Client: The target is a HicA family addiction module toxin from the Parcubacteria group: MGLNFNRRQCVKALKKLEFQKLESRRGKHDKFIPPASLKHSNPPFIMIPRHNNIHCQNEIVKELAAMGGEELVKKFQQYL

My starting antibody Fv is: VH: QVQLQQSGAEVKKPGESLKISCKGSGYSFTSYWIGWVRQMPGKGLEWMGIIYPGNSKTRYSPSFQGQVTISADKSISTAYMQWSSLKASDTAMYYCAREGYIGYRGGVPVLIDALDIWGQGTMVTVSS VL: DIQMTQSPSTLSASVGDRVTITCRASQSIDDFLAWYQQKPGKAPKLLIYQASKLQSGVPSRFSGSESGTEFTLTISSLQPDDFATYYCQQTYQDPWTFGQGTKLEIK

Predicted complex (target, then binder):
């Protein structure tokens, strides 16, 4: 689908949605913890690769949809 | 000053209903998750479920799904747990506890992902 | 569900001892691990969050550390007030499961 964003844009949008990057830097992905109203979801956070060239835009959008539905995805896209 | 105050001890018979309460004060009640933890006599802690009073979003441990109902009335800053039909095996101490955030760093909330404030507990005894 | 396995179940120690309690997760949980202290007849009290961060008001003799899926609570010099049962809890995903507890008895 027309998912036209890079890592920098994704991280900016997540931060505007009040997600927090986990301070721990374990593994090859950064974990973004949702704001209070979206906690206790499946998935419990959003995984973003640490490399600037990301190819998982569909998976990121699917995770956001599972967490907060179409409305969360719409807001995410508005902040890209 | 942040406080969770629970309703008093209960002695009930099997088959009776029960609703116990957890009143929050000293903080923005609707902005924090309230969890419920069971401790059977002489046993460890069990996470039962959790509620976000701001929108009533509720999650249950699979072990307790369908066994209890968690709810909240944000107009009086109170969370509830209720049983429609108590069993002797429901005899336990029941705690409510707040999931915490602390402060901000550059406008971003600092998460602790832990139960930072606990109520004093409600002892529920169910016996014939 | 993520299982948390605590050891030992019971620990006897003297005032002034260095005490170590361990908790092992059945899968990776990053640093989403809390430690609680519970005294008889009282609610649990949060000691450590995010595996190693000391809760406000908790004495500095308490510390937490991690290696892989193994988490450790350490009391550097045991005090009489530290007689209690200790629980770990993973907060990575629902249900937020607890370890079975470690009873610390002071000789």
């Amino acid at each position: 689908m027309g998912l036209n964003f890079n890592r920098r844009q994704c991280v900016k949008a997540l931060k505007k949605l009040e997600f927090q990057k986990l301070e721990s830097r374990r593994g090859k992905h950064d974990k973004f913890i949702p704001p209070a109203s979206l906690k206790h979801s499946n998935p419990p956070f959003i995984m973003i690769p640490r490399h600037n060239n990301i190819h998982c835009q569909n998976e990121i959008v699917k995770e956001l949809a599972a967490m907060g539905g179409e409305e969360l995805v719409k807001k995410f896209q508005q902040y890209l | 000053q942040v406080q969770l105050q629970q309703s008093g001890a209960e002695v009930k018979k099997p088959g009776e209903s029960l609703k116990i309460s957890c009143k929050g004060s000293g903080y923005s009640f609707t902005s924090y998750w309230i969890g419920w933890v069971r401790q059977m006599p002489g046993k460890g802690l069990e996470w039962m479920g959790i509620i976000y009073p701001g929108n009533s979003k509720t999650r249950y441990s699979p072990s307790f799904q369908g066994q209890v109902t968690i709810s909240a009335d944000k107009s009086i800053s109170t969370a509830y747990m209720q049983w429609s039909s108590l069993k002797a095996s429901d005899t336990a101490m029941y705690y409510c506890a707040r999931e915490g955030y602390i402060g901000y760093r550059g406008g971003v909330p600092v998460l602790i992902d832990a139960l930072d404030i606990w109520g004093q507990g409600t002892m529920v005894t169910v016996s014939s | 569900d993520i299982q948390m396995t605590q050891s030992p179940s019971t620990l006897s120690a003297s005032v002034g001892d260095r005490v170590t309690i361990t908790c092992r997760a059945s899968q990776s949980i990053d640093d989403f691990l809390a430690w609680y202290q519970q005294k008889p007849g009282k609610a649990p009290k949060l000691l450590i969050y995010q595996a190693s961060k000391l809760q406000s008001g908790v004495p500095s003799r308490f510390s937490g550390s991690e290696s892989g899926t193994e988490f450790t609570l350490t009391i550097s010099s045991l005090q009489p007030d530290d007689f209690a049962t200790y629980y770990c809890q993973q907060t990575y995903q629902d249900p937020w499961t607890f370890g079975q507890g470690t009873k610390l008895e002071i000789k």

Consultant: Every structure and binding effect here is a computational prediction, not a measurement.

Client: Numbering each chain sequentially, does heavy Pro109Leu + Asp113Asn improve binding?

Consultant: Yes, it is predicted to. In CDR-H3, Pro109 only brushes target Gln20, while leucine also grazes Lys21 and Leu22. Asn113 replaces a salt bridge to target Lys39 with a hydrogen bond, so a charge at 113 seems unnecessary. Either change could be responsible, and both enter the current lead.

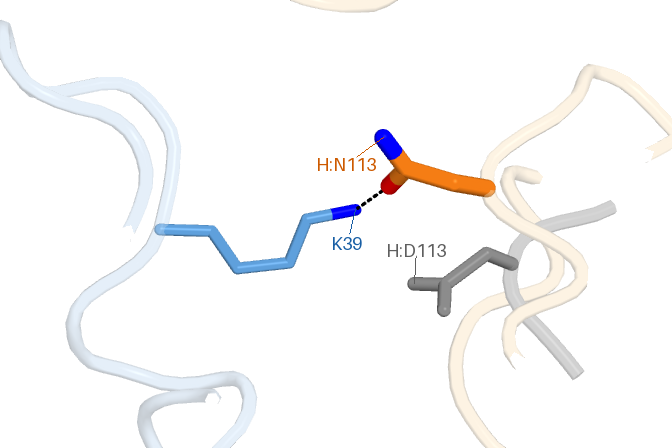
Heavy Asp113Asn beside target Lys39, with the old side chain gray, the new one orange and the target blue. The close-ups each come from a single predicted structure, whose polar contacts are dashed; the discussion ignores those that don't recur across predictions.

Client: Can heavy Val108Arg be regarded as beneficial?

Consultant: No, it is predicted to be inconsequential. Neither side chain holds a target contact at this CDR-H3 position. Light Phe32 picks up target Pro44, but the current lead stays.

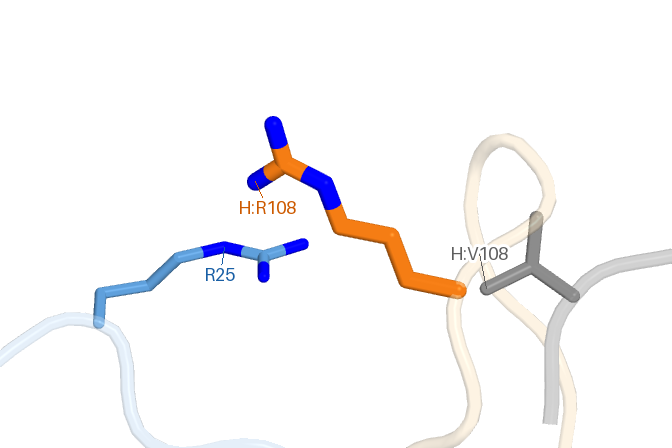
Heavy Val108Arg with target Arg25.

Client: What consequence does heavy Ser31Gly + Glu99Lys have?

Consultant: Predicted binding becomes far weaker, with no reliable pose. Ser31 only skims target Ala36, but Glu99 in CDR-H3 forms a salt bridge with target Lys39 and a hydrogen bond with His40. Placing a positive charge against Lys39 is the likelier culprit.

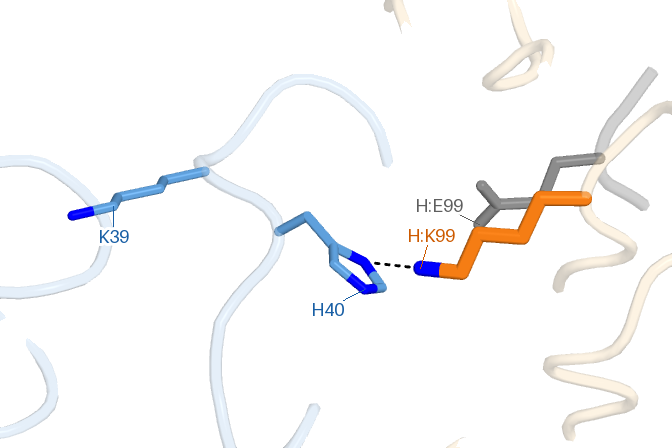
Heavy Glu99Lys with target Lys39 and His40.

Client: Heavy Lys57Phe + Tyr101Trp + Asn113Tyr binds about as well as the current lead: true or false?

Consultant: False; it is predicted to bind far worse, and its placement is uncertain. In the current lead, Lys57 and Asn113 hydrogen-bond to target Lys39, while Tyr101 lies against Ile33, Pro34, Ala36 and Lys39 and bonds to the Pro34 backbone. The bulky replacements may crowd this patch.

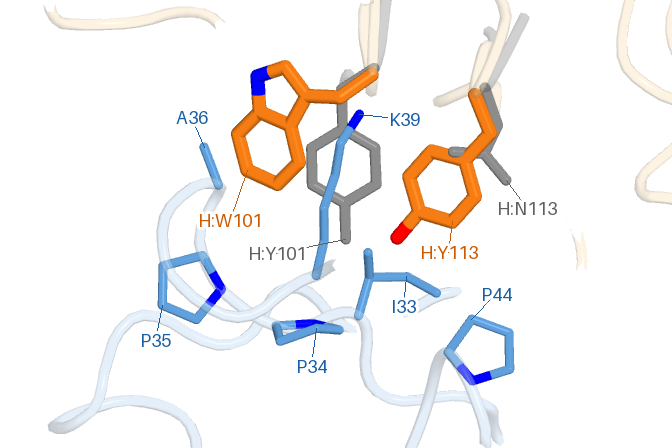
Heavy Tyr101Trp + Asn113Tyr with target Ile33, Pro34, Ala36 and Lys39.

Client: Should heavy Trp33Phe + Tyr101Asp + Leu109Thr go into affinity maturation?

Consultant: No; it is expected to undermine binding severely, and no trustworthy pose emerges. Trp33 in CDR-H1 rests on target Lys39 and His40 and hydrogen-bonds to the Ala36 backbone. Phenylalanine lacks that donor, and aspartate cannot replace Tyr101's broad ring. Both plausibly matter more than Leu109's faint contacts.

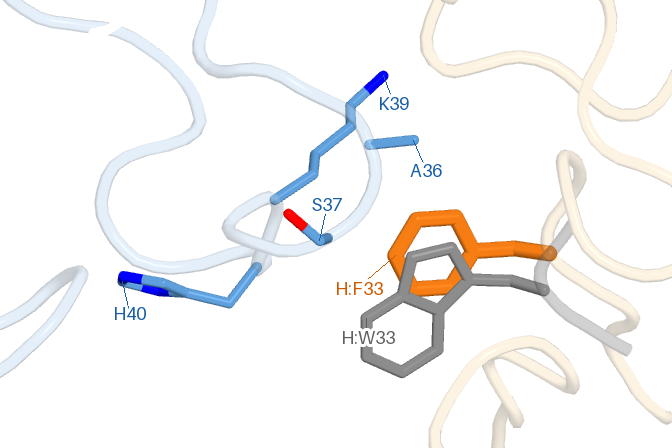
Heavy Trp33Phe with target Ala36, Ser37, Lys39 and His40.

Client: Does heavy Val110Glu improve binding?

Consultant: Yes, according to the prediction. Neither residue touches the target steadily, so the effect may be indirect, perhaps through the shape of CDR-H3. Heavy Tyr104 gains a hydrogen bond to target Gln20, heavy Leu109 settles against Gln20, and light Phe32 meets target Pro44. Glu110 joins the current lead.

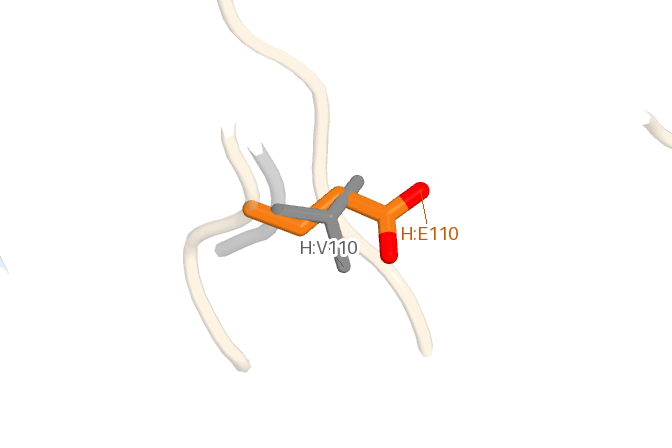
Heavy Val110Glu, with no target residue close enough to draw.

Client: Is heavy Ile50Met + Ile102Val + Tyr104Asn beneficial?

Consultant: No, it is predicted to be highly detrimental, without a dependable pose. Ile50 normally touches target His40, Ile102 touches Ile33, and Tyr104 bonds to Gln20. The shorter residues at 102 and 104 may fall short of their partners, but blame cannot be separated.

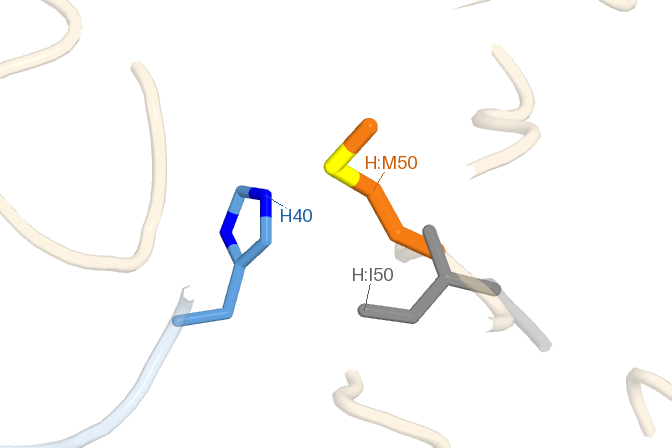
Heavy Ile50Met with target His40.

Client: What does heavy Gly100Asp + Leu111Met do to binding?

Consultant: Modelled binding becomes weaker. Methionine keeps leucine's contacts with target Leu22 and Ile33, and Asp100, like glycine, hardly reaches Lys39. Heavy Trp33 gains target Ser37, while light Tyr92 loses Pro44. These small shifts do not clearly explain the decline.

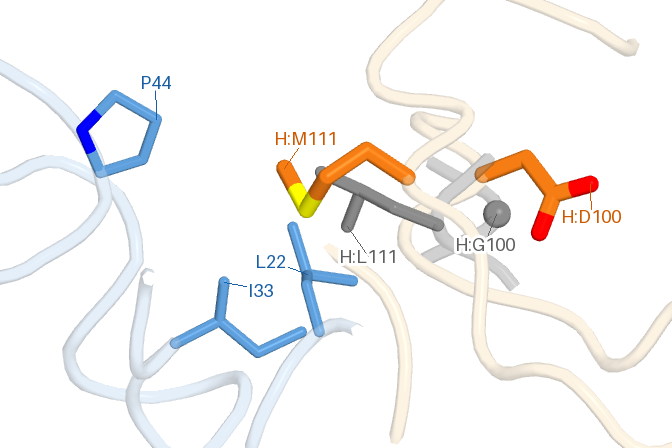
Heavy Gly100Asp + Leu111Met with target Leu22, Ile33 and Pro44.

Client: Heavy Ile102Leu with light Phe32Met + Trp96Tyr roughly matches the current lead: true or false?

Consultant: True, they are predicted to bind about equally. Leu102 keeps target Ile33 and adds Gln20, Met32 still covers Pro44 and Phe45, and Tyr96 still meets His40. Similar chemistry apparently preserves the packing, although heavy Tyr104 loses its Gln20 bond. The current lead stays.

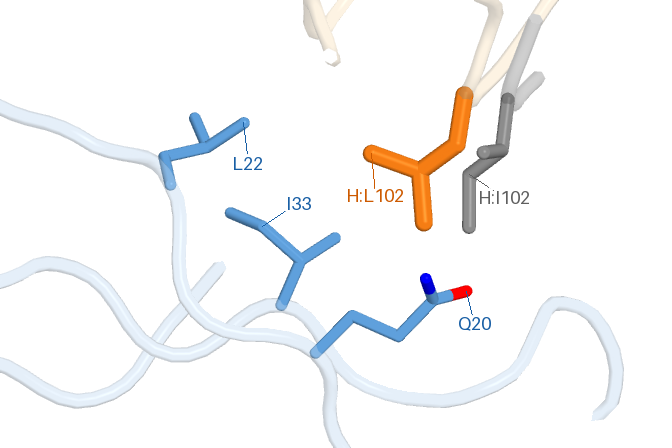
Heavy Ile102Leu with target Gln20, Leu22 and Ile33.

Client: Should light Asp30Phe + Asp94Val + Trp96Asn go forward?

Consultant: No; it is predicted to damage binding badly. Phe30 gives up the salt bridge to target Lys31. In CDR-L3, Val94 touches target His40 but cannot hydrogen-bond to it, and Asn96 scarcely reaches it. Losing both polar bonds and aromatic cover probably adds up.

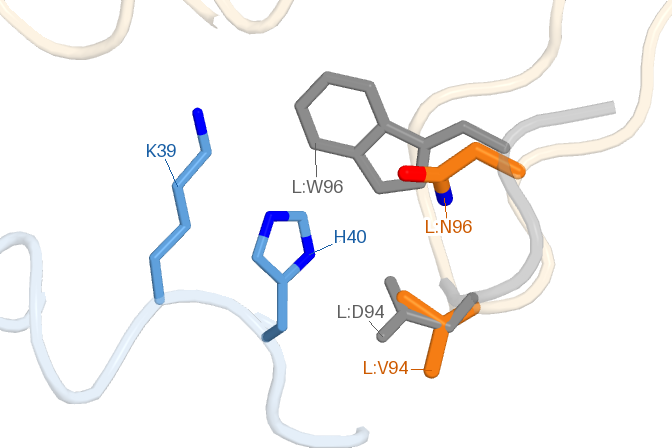
Light Asp94Val + Trp96Asn with target Lys39 and His40.

Client: Does heavy Gly100Ala + Leu111Tyr with light Asp94Glu improve binding?

Consultant: No, it makes predicted binding much worse. Ala100 has no steady contact, and Tyr111 keeps target Ile33 but trades Leu22 for Pro44 and Phe45. Glu94 retains the charge yet only grazes target His40, which also loses heavy Trp33, Ile50 and the Glu99 hydrogen bond. The larger side chains may disturb the histidine's pocket.

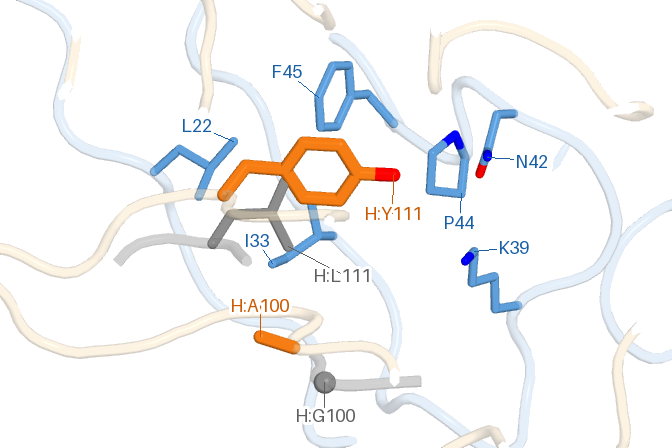
Heavy Gly100Ala + Leu111Tyr with target Leu22, Ile33, Lys39, Pro44 and Phe45.

Client: Can heavy Ile50Asn with light Tyr92Ile be considered beneficial?

Consultant: No, it is modelled as detrimental. Asn50 loses isoleucine's contact with target His40, and heavy Glu99 stops packing there too. Tyr92 lies against target Pro44 and Phe45, whereas isoleucine merely skims Asn42, Pro43 and Pro44. Both changes seem to remove useful nonpolar surface.

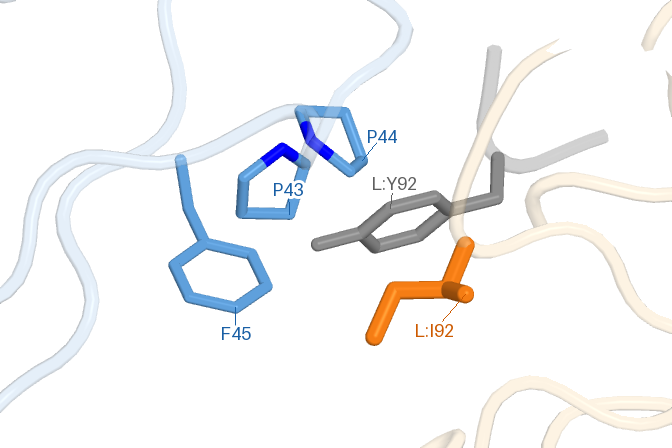
Light Tyr92Ile with target Pro43, Pro44 and Phe45.

Client: What follows from heavy Lys57Arg + Ile102Leu with light Asp94Ser?

Consultant: Predicted binding is essentially unchanged. Lys57 in CDR-H2 has no steady contact in the current lead, while arginine bonds to target Ser41 and the Ser37 and Lys39 backbones. Leu102 adds target Gln20 and Leu22, and Ser94 keeps the His40 hydrogen bond. Lost packing at 94 and the lost heavy Tyr104 bond may offset the gains, and the variant is not kept.

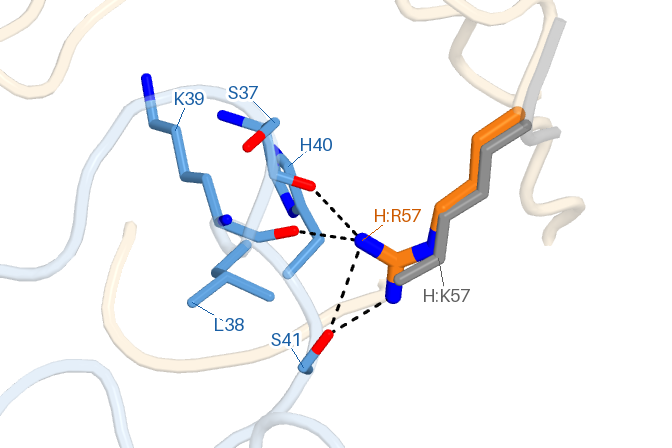
Heavy Lys57Arg with target Ser37, Lys39 and Ser41.

Client: Heavy Ser31Ala + Tyr104Lys with light Tyr92Gln binds like the current lead: true or false?

Consultant: False; its predicted binding is far worse. Ala31 and Lys104 make no steady contact, and Gln92 keeps target Phe45 but loses Pro44. The pose shifts, and heavy Tyr101 loses its bond to target Pro34. The two replaced tyrosines may help hold the binder's orientation.

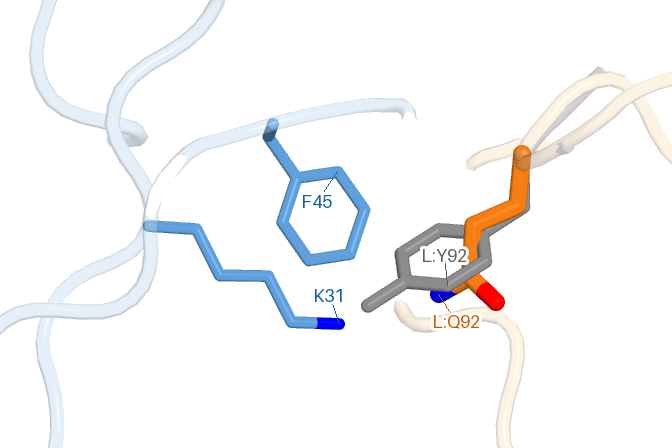
Light Tyr92Gln with target Lys31 and Phe45, the old binder laid onto the new pose.

Client: Should heavy Tyr104His with light Asp94Tyr go into maturation?

Consultant: No; it is expected to undermine binding. His104 loses the bond to target Gln20, and Tyr94 exchanges the His40 hydrogen bond for glancing contacts. Since neutral variants also lose the Gln20 bond, I suspect position 94 more.

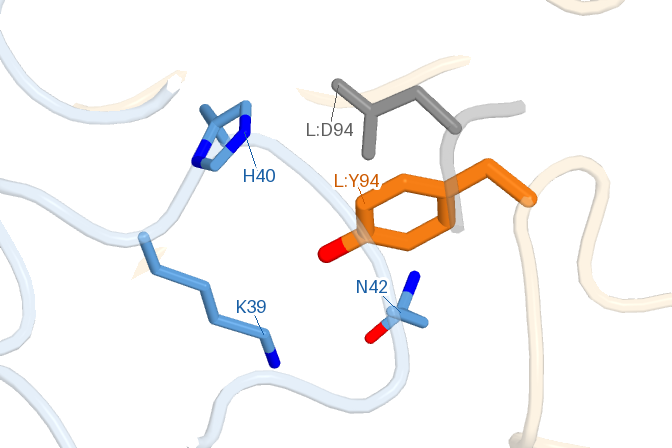
Light Asp94Tyr with target Lys39, His40 and Asn42.

Client: Does heavy Asn55Asp + Asn113Gln with light Asp31Thr improve binding?

Consultant: Yes, predicted binding improves, and all three are kept. Gln113 preserves the hydrogen bond to target Lys39, Asp55 still only brushes Ser37, and light position 31 remains out of steady contact. Heavy Trp33 and Lys57 now engage target Ser37, and heavy Tyr101 meets Ile33. That suggests closer seating, though no single change can be credited.

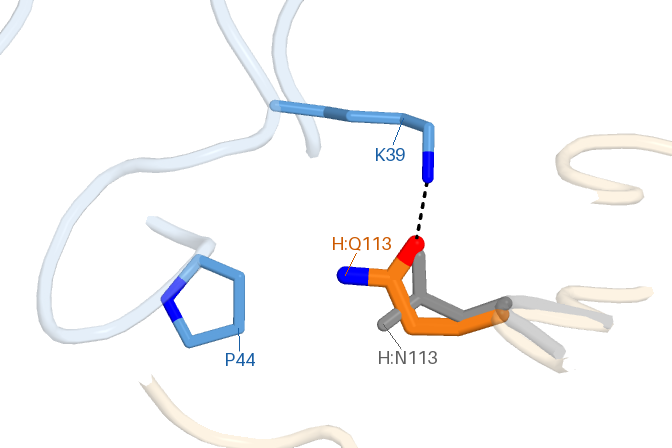
Heavy Asn113Gln with target Lys39 and Pro44.

Client: Which design is best overall?

Consultant: That last variant, carrying heavy Asn55Asp + Pro109Leu + Val110Glu + Asp113Gln and light Asp31Thr. It has a confidently modelled interface and is predicted to bind far better than the start: VH: QVQLQQSGAEVKKPGESLKISCKGSGYSFTSYWIGWVRQMPGKGLEWMGIIYPGDSKTRYSPSFQGQVTISADKSISTAYMQWSSLKASDTAMYYCAREGYIGYRGGVLELIQALDIWGQGTMVTVSS VL: DIQMTQSPSTLSASVGDRVTITCRASQSIDTFLAWYQQKPGKAPKLLIYQASKLQSGVPSRFSGSESGTEFTLTISSLQPDDFATYYCQQTYQDPWTFGQGTKLEIK

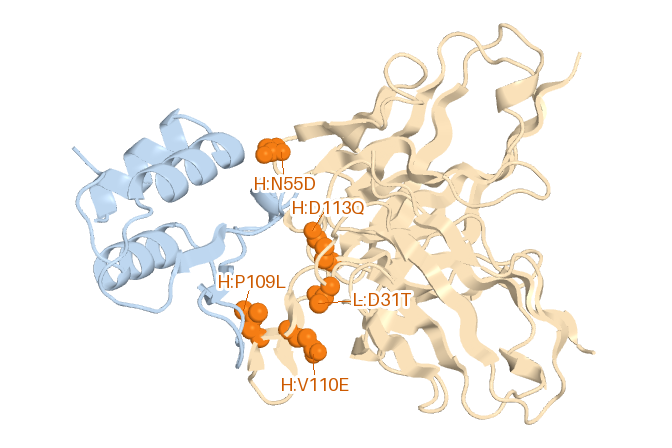
The final complex, target pale blue and binder pale orange, with changed side chains as orange spheres.

Client: What does this target want from a binder?

Consultant: The predictions favor a close fit around target Lys39 and His40. Lys39 pairs with acidic heavy Glu99 and a neutral amide at heavy 113. His40 suits heavy Trp33 and Ile50, an aromatic at light 96, and a short hydrogen-bonding residue at light 94, aspartate or serine.

Around them, the models favor heavy Tyr101 along target Ile33 to Ala36, aliphatic heavy 102 and Leu111 against Ile33, light Tyr92 over Pro44 and Phase-adjacent Phe45, and light Asp30 opposite Lys31. Heavy Tyr104 is worth keeping, and Glu110 helps without steady contact.

They disfavor a positive charge at heavy 99, larger residues at heavy 100 or light 94, and stripping aromatic rings from heavy 101 or light 92 and 96. Those warnings come from combined changes, so each remains an inference.